Interviewer: The target is a PLAT domain-containing protein from Capsicum.

Target sequence: MGVAQVNQFWFHLMFILLSASISSISGDETNNCIYTAYVRTGPFDEDATDSKITLTLYDASGHGIRINNLVTWGGLMGKGYNYFERENLDMFSGKGPCLNGTICKMVLASDGTGRNHEWFCNYVEVTSTGAHKRCSQQLFTVDQWLSTNRSPYQLSATRNNCRRMSDEQQPLYDSESNHVVDVI

Starting minibinder: MKEIFKAIVKDLGKMDMKDLRRIMSFLLRISENYDFDEEEEYLWRYLKAFMFRALRRLDRKERRERRRRR

Co-folded model of the target and the binder:
């Protein structure tokens, strides 16, 4: 039932797109991917943040994309919306160079600034899609405070689900500079 | 056209969060690579707003399920 029902759903969606306009995948740049992140803030009192949240994603080869400020990079929740509020599910999307493989490692970081600067993140789910690539979808369970005053007293969380990581230093794309930077 | 939209809306309501997020990613990719005219942009905004409402409904369901497992 699940597979057949999903296919029928896709047919209906494709019909709407064809009726409204023709959408072509052939217009995609071969080396650009669209990244989407879904970020759940926890259910606790005072776990919301006004801090700058950075998300860095890596594949197993060590190639990465760093998104320095999720909100300004690609916040999708509309003007005037308060991101990272208690129990929020926030959506972000933006363009960047494709990685060499499936995303398997994530670094989530807060700069600890602002009036509300302690944050509890439940999870981050990331998708990526590009020309000639299937949609990659990876869930990173965080369930951690990003705070200097709450255990584990770290402003960052790393989740590594890669089977093997390269020891070699690889280029890192930086969303603020819009080009690759060397990681020392 | 209206009947087709209603059918799609109903089917979206039956999907889980993971599948809906995958679909949203596909739609966002299309919007980055296609230049909409005025009527198409209107329909696109409507579809996107609908997808956001569907995700919020599933979000509330997920919150309830997470609380019950405690």

Designer: Every structure and binding effect we discuss is computed rather than measured.

Interviewer: What does K14Y/E40K/L43F do to predicted binding?

Designer: It weakens it. The binder's Lys14, Glu40 and Leu43 have no stable contact with the target, yet the candidate cannot be placed reliably once they change. The contacts don't explain why, and the starting design remains the parent sequence.

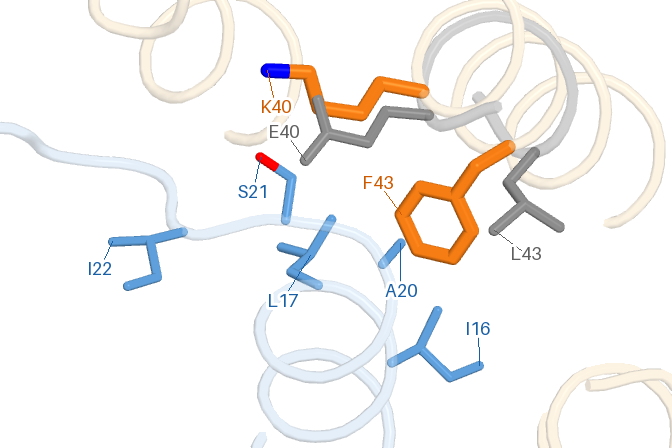
L43F and E40K, laid onto the parent's pose near target Ile16, Leu17 and Ala20, with old side chains gray, new ones orange and target residues blue. In every panel, a dashed line is a polar contact in that particular model; the discussion ignores those that don't recur across predictions.

Interviewer: Will K18R/E32M let the binder engage the target more strongly?

Designer: Yes, much more strongly, by prediction. Both sites are in the binder's second helix. Arg18 keeps lysine's backbone hydrogen bond to target Gln137 and adds a salt bridge to Glu125. Met32 still rests against target Ile34 and also reaches Ser93 and Gly94. Arginine's reach and methionine's flexible, nonpolar chain may both help. This becomes the parent sequence.

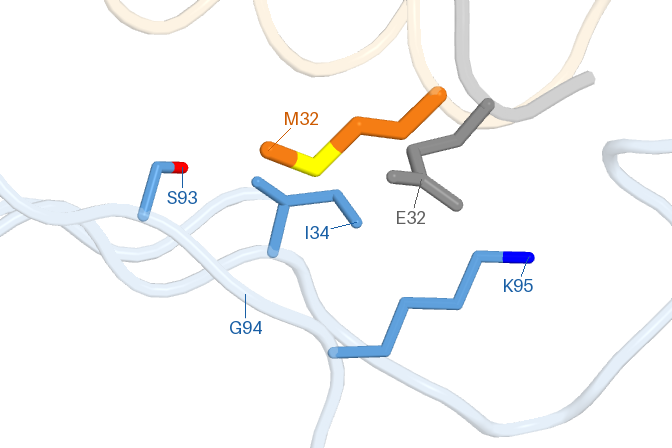
E32M beside target Ile34, Ser93, Gly94 and Lys95.

Interviewer: Can I order R22E/S25A/L28R without worrying about losing binding?

Designer: No, predicted binding drops sharply. In the parent sequence, binder Arg22 and Ser25 hydrogen-bond to target Gln137 and Thr127 respectively, while Leu28 sits against Thr36 and Leu76. Alanine cannot make serine's side-chain bond, but with three changes and no dependable pose, the cause stays open.

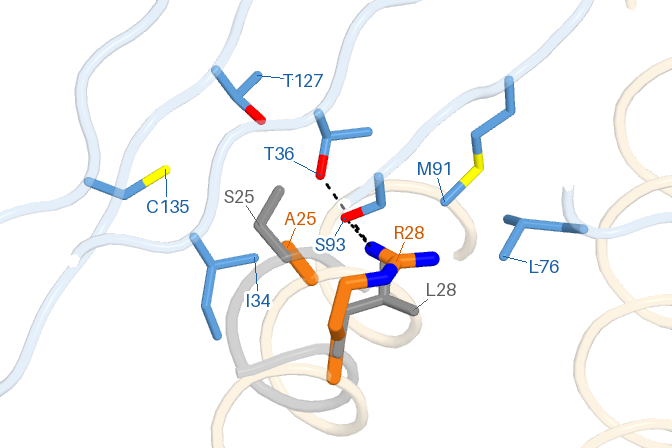
L28R and S25A near target Thr36, Leu76 and Thr127.

Interviewer: Does L28R/N33M impair binding?

Designer: Yes, modelled binding is impaired. The binder shifts, and its Arg28 touches target Leu76 and Ser93 but not Thr36. Met33 only grazes the target, where asparagine lay against Asp28, and binder Met32 loses target Ser93. The contacts gained elsewhere apparently don't compensate.

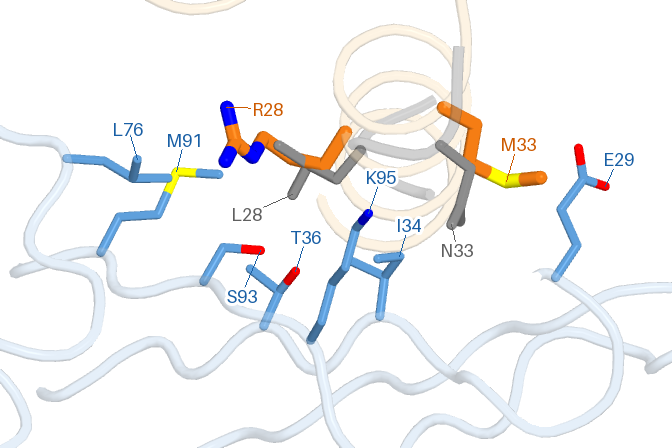
L28R and N33M near target Glu29, Thr36, Leu76 and Ser93.

Interviewer: Is the R22Q/L28H candidate a weaker or stronger partner?

Designer: Far weaker, the prediction suggests, with no credible pose. Glutamine removes the charge from binder Arg22, which meets target Cys135 and Gln137. Histidine puts a polar ring where leucine meets target Thr36 and Leu76. Either could be responsible.

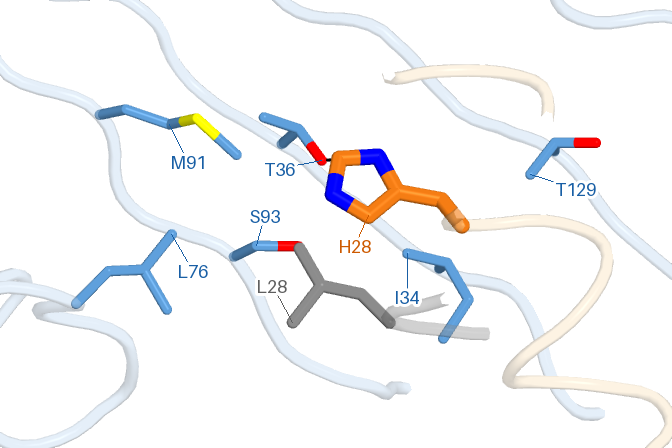
L28H near target Thr36, Leu76 and Met91.

Interviewer: Were the binder to carry N33M/Y34V/R66E, how would it fare against the parent sequence?

Designer: Much worse, the model expects. Binder Arg66, in the third helix, forms a salt bridge with target Asp143, which glutamate cannot do. In a shifted pose, Val34 meets target Ala20 instead of tyrosine's Ser23 and Ser24, and Met33 hardly touches anything. Binder Arg18 and Arg21 also lose hydrogen bonds, so the disruption spreads beyond the mutated sites.

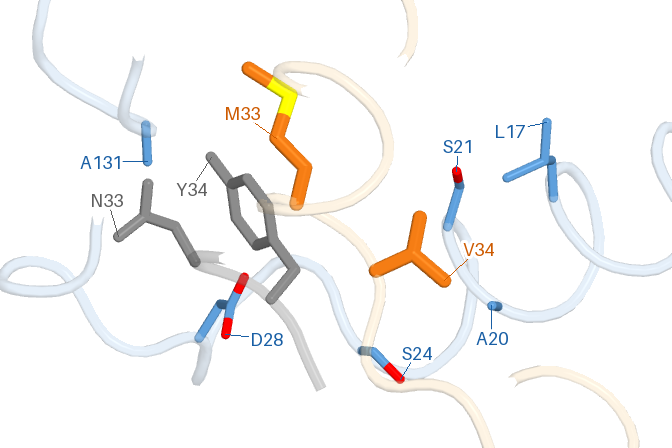
Y34V and N33M, with the old binder laid onto the new pose, near target Ala20, Ser24, Asp28 and Ala131.

Interviewer: What does R22Q/E40K/R56A do to binding?

Designer: It greatly weakens predicted binding. Binder Gln22 keeps neither of arginine's partners, target Cys135 and Gln137. Positions 40 and 56 have only marginal contacts to lose. The binder also moves, drawing its Arg21 off target Tyr123 and its Phe52 off Met91, which may add to the loss.

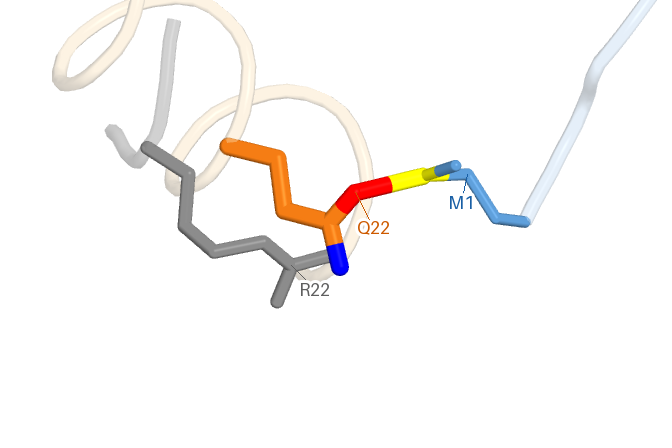
R22Q, with the old binder laid onto the new pose, near target Met1.

Interviewer: Will R22E/L28R/R29F let the binder engage the target more strongly?

Designer: Yes, the predicted gain is large. Binder Phe29 gives up arginine's salt bridge to target Asp28 but covers Ile34, Thr129, Gly130 and now Ala131, a patch that plausibly suits an aromatic ring. Arg28 hydrogen-bonds to target Ser93, and Glu22 lies against Trp10 and Cys135. The pose shifts, bringing the binder's Met1 and Ile4 onto the target's N-terminal helix, though its Arg21 loses hydrogen bonds to target Tyr38 and Tyr123.

R22E and L28R fared badly alongside S25A, so context matters, and no candidate isolates R29F. All three carry forward into the new parent sequence.

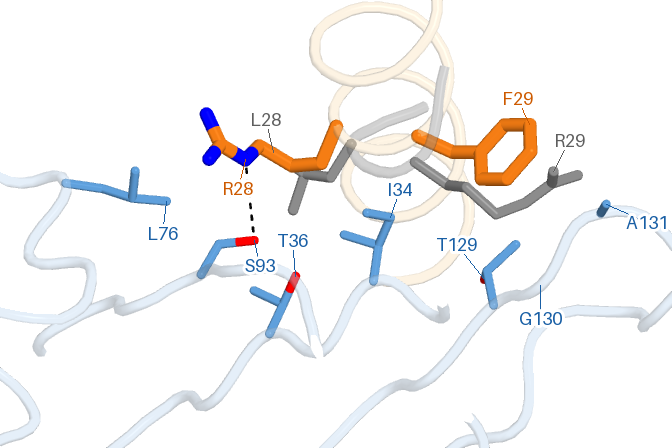
R29F and L28R among target Ile34, Leu76, Ser93, Thr129, Gly130 and Ala131.

Interviewer: Can I order M1V/R21T without worrying about losing binding?

Designer: No, expect a steep drop, as no reliable pose emerges. Binder Arg21 stretches across target Tyr38 and Thr127, forms a salt bridge with Glu125 and hydrogen-bonds to Gln137. Threonine lacks both the length and the charge. Valine also shortens binder Met1, which touches target Ile16 and Ser19, so the cost may be shared.

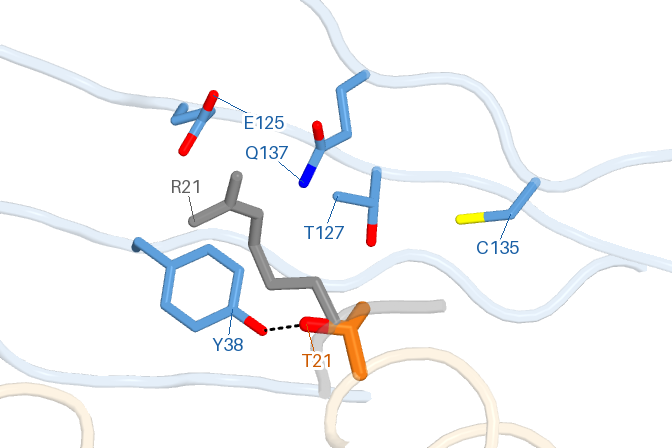
R21T facing target Tyr38, Glu125, Thr127 and Gln137.

Interviewer: Does F5L/D11E/N33M impair binding?

Designer: Yes, severely in the prediction, which finds no settled pose. In the binder's first helix, Phe5 leans on target Ile16, and Asp11 on Met1 and Phe9, while Asn33 farther along is barely involved. The first two mutations look conservative but may disturb a close fit. N33M has also accompanied earlier losses, though never alone.

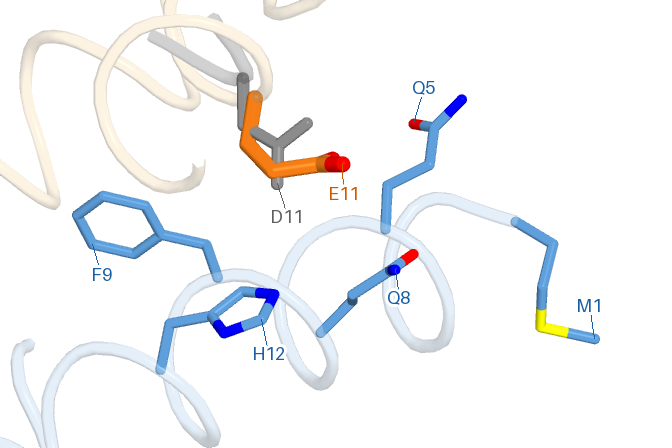
D11E near target Met1, Phe9 and His12.

Interviewer: Is the I23M/F26V candidate a weaker or stronger partner?

Designer: Weaker, according to the model. Binder Phe26 spans Trp10, Leu13, Met14 and Leu17 on the target's helix, and the smaller valine retains only Trp10. Met23 keeps target Phe9 but loses isoleucine's contact with Trp10. I infer that this hydrophobic face needs bulk and shape as well as nonpolar chemistry.

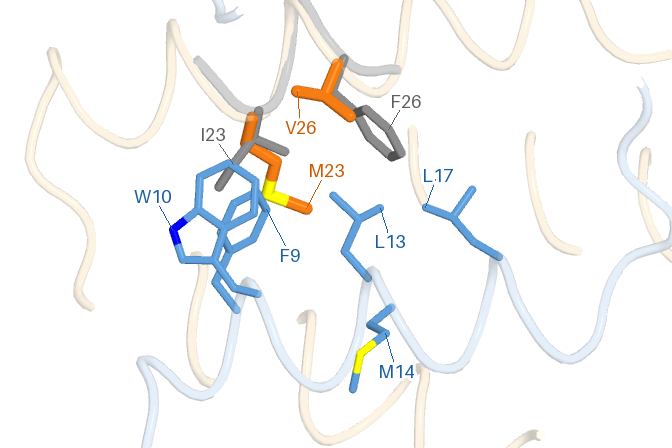
F26V and I23M against target Phe9, Trp10, Leu13, Met14 and Leu17.

Interviewer: Were the binder to carry N33S/R70N, how would it compare with the parent sequence?

Designer: It is predicted to do far worse. Binder position 33 only brushes the target either way. At the binder's tail, Arg70 rests on target Pro43, which the shorter asparagine scarcely reaches, and binder Arg21 slips off target Thr127. These small changes don't readily explain so large a drop.

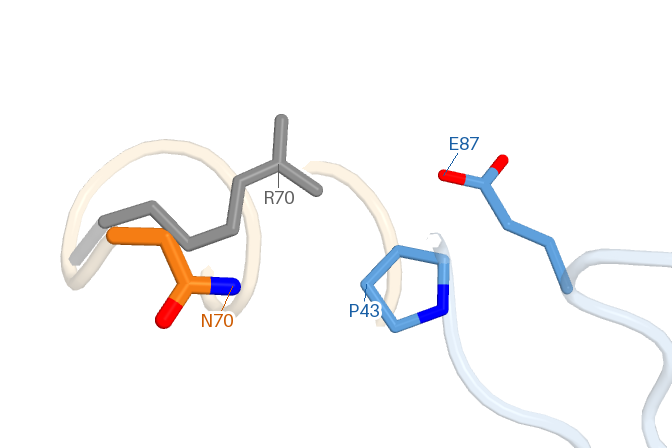
R70N near target Pro43 and Glu87.

Interviewer: What does I23G/N33M/Y46T do to binding?

Designer: It weakens modelled binding greatly, leaving no trustworthy pose. Glycine removes the binder side chain that sits against target Phe9 and Trp10, and it tends to destabilize helices. That is a plausible cause, although Asn33 and Tyr46 could matter despite having little or no target contact.

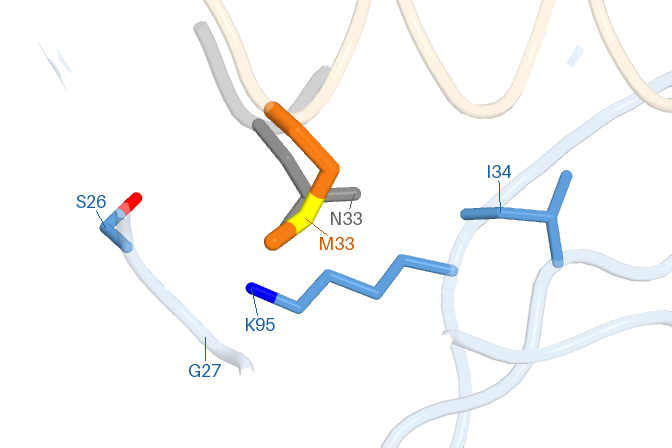
N33M near target Ser26, Ile34 and Lys95.

Interviewer: Will R21M/R66Q let the binder engage the target more strongly?

Designer: No, much less strongly, by prediction. Binder Met21 still lies against target Tyr38 and Glu125 and makes a backbone hydrogen bond to Tyr38, but it loses the salt bridge and the bond to Gln137. Gln66 gives up arginine's hydrogen bond to target Asn122. Binder Arg18 picks up a salt bridge to Glu125, evidently without making up the difference.

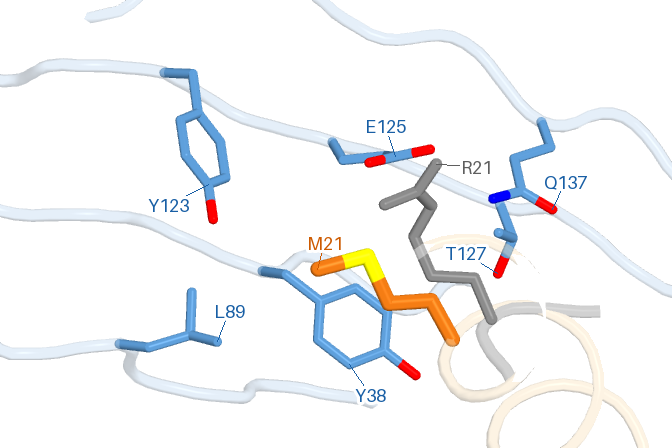
R21M near target Tyr38, Glu125, Thr127 and Gln137.

Interviewer: Can I order M1V/R21L/R63T without worrying about losing binding?

Designer: No, computed binding falls steeply, and the binder has no convincing placement. Leucine cannot pair with target Glu125, valine again shortens the first residue, and threonine replaces binder Arg63, which hydrogen-bonds to the backbone of target Glu87. Every replacement of Arg21 has fared badly, which suggests it matters, though each comes with other mutations.

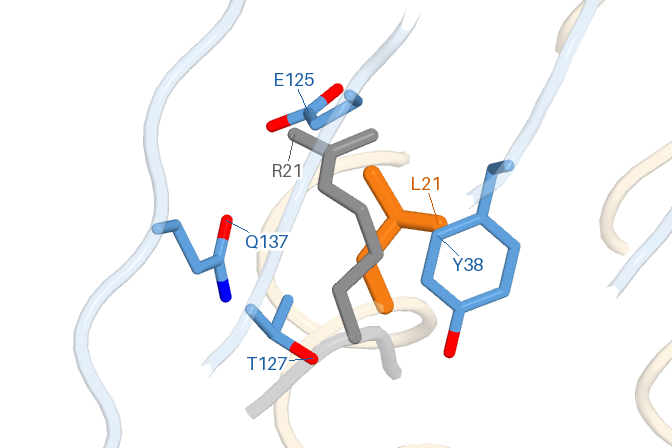
R21L facing target Tyr38, Glu125, Thr127 and Gln137.

Interviewer: Does M15Y/R70M impair binding?

Designer: Yes, the predicted impairment is large. Met15, in the loop after the binder's first helix, nestles against target Met1 and Phe9, whereas tyrosine meets Asn7. Met70 loses target Pro43. In the shifted pose, binder Arg56 gains polar contacts, including a salt bridge to target Asp90, but the binder's Met1 and Ile4 lose contacts with the target's helix. That packing may be worth more.

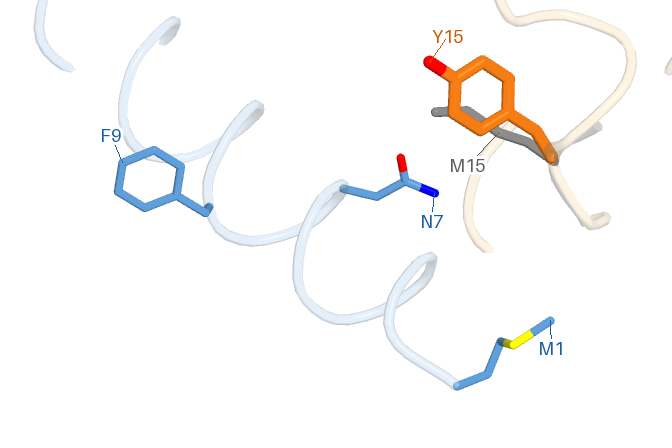
M15Y near target Met1, Asn7 and Phe9.

Interviewer: Is the E22Q/M32R/D59I candidate a weaker or stronger partner?

Designer: Much weaker, it appears, with no dependable pose predicted. Isoleucine cannot keep binder Asp59's salt bridge to target Arg40. Arginine at 32 brings positive charge to where methionine meets target Ile34, Gly94 and Lys95, possibly repelling that lysine. Glutamine neutralizes binder Glu22 beside target Trp10 and Cys135. Their effects can't be separated.

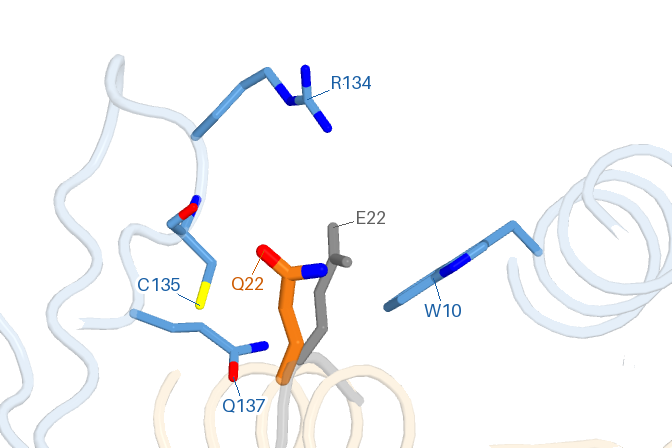
E22Q, laid onto the parent's pose, near target Trp10, Arg134, Cys135 and Gln137.

Interviewer: Which design comes out best overall?

Designer: The one carrying K18R/R22E/L28R/R29F/E32M. It has a confidently modelled interface and is predicted to bind far better than the start.

Its sequence is: MKEIFKAIVKDLGKMDMRDLREIMSFLRFISMNYDFDEEEEYLWRYLKAFMFRALRRLDRKERRERRRRR

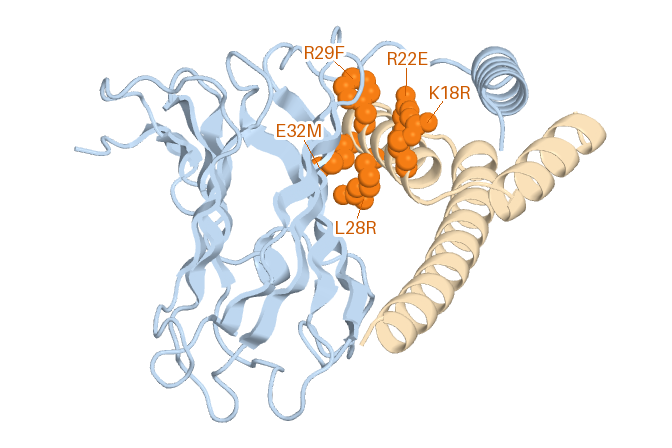
The whole final complex, with the target pale blue, the binder pale orange and side chains that differ from the start as orange spheres.

Interviewer: What does this target want from a binder?

Designer: The predictions favor hydrophobic cover for the target's N-terminal helix, from Phe9 to Leu17. The binder supplies it with Met1, Ile4, Phe5, Ile8, Leu12, Met15, Ile23 and the large ring of Phe26.

Across the target's strands, they favor nonpolar binder residues, with Phe29 and Met32 around target Ile34, and Phe52 and Leu55 on Met91. Beside these sit polar partners: binder Arg21 for target Glu125, Arg18 for Gln137, Asp59 and Glu62 for Arg40, Arg63 and Arg67 for Glu87, and Arg66 for Asn122. Binder Glu22 and Arg28 are favored only in the combination that includes Phe29 and retains Ser25.

The predictions argue against shrinking the hydrophobic side chains, stripping charge from the salt bridges, or assuming that lightly touching positions such as binder Asn33 are free to change. Since every candidate combines mutations, these preferences for single positions remain inferences.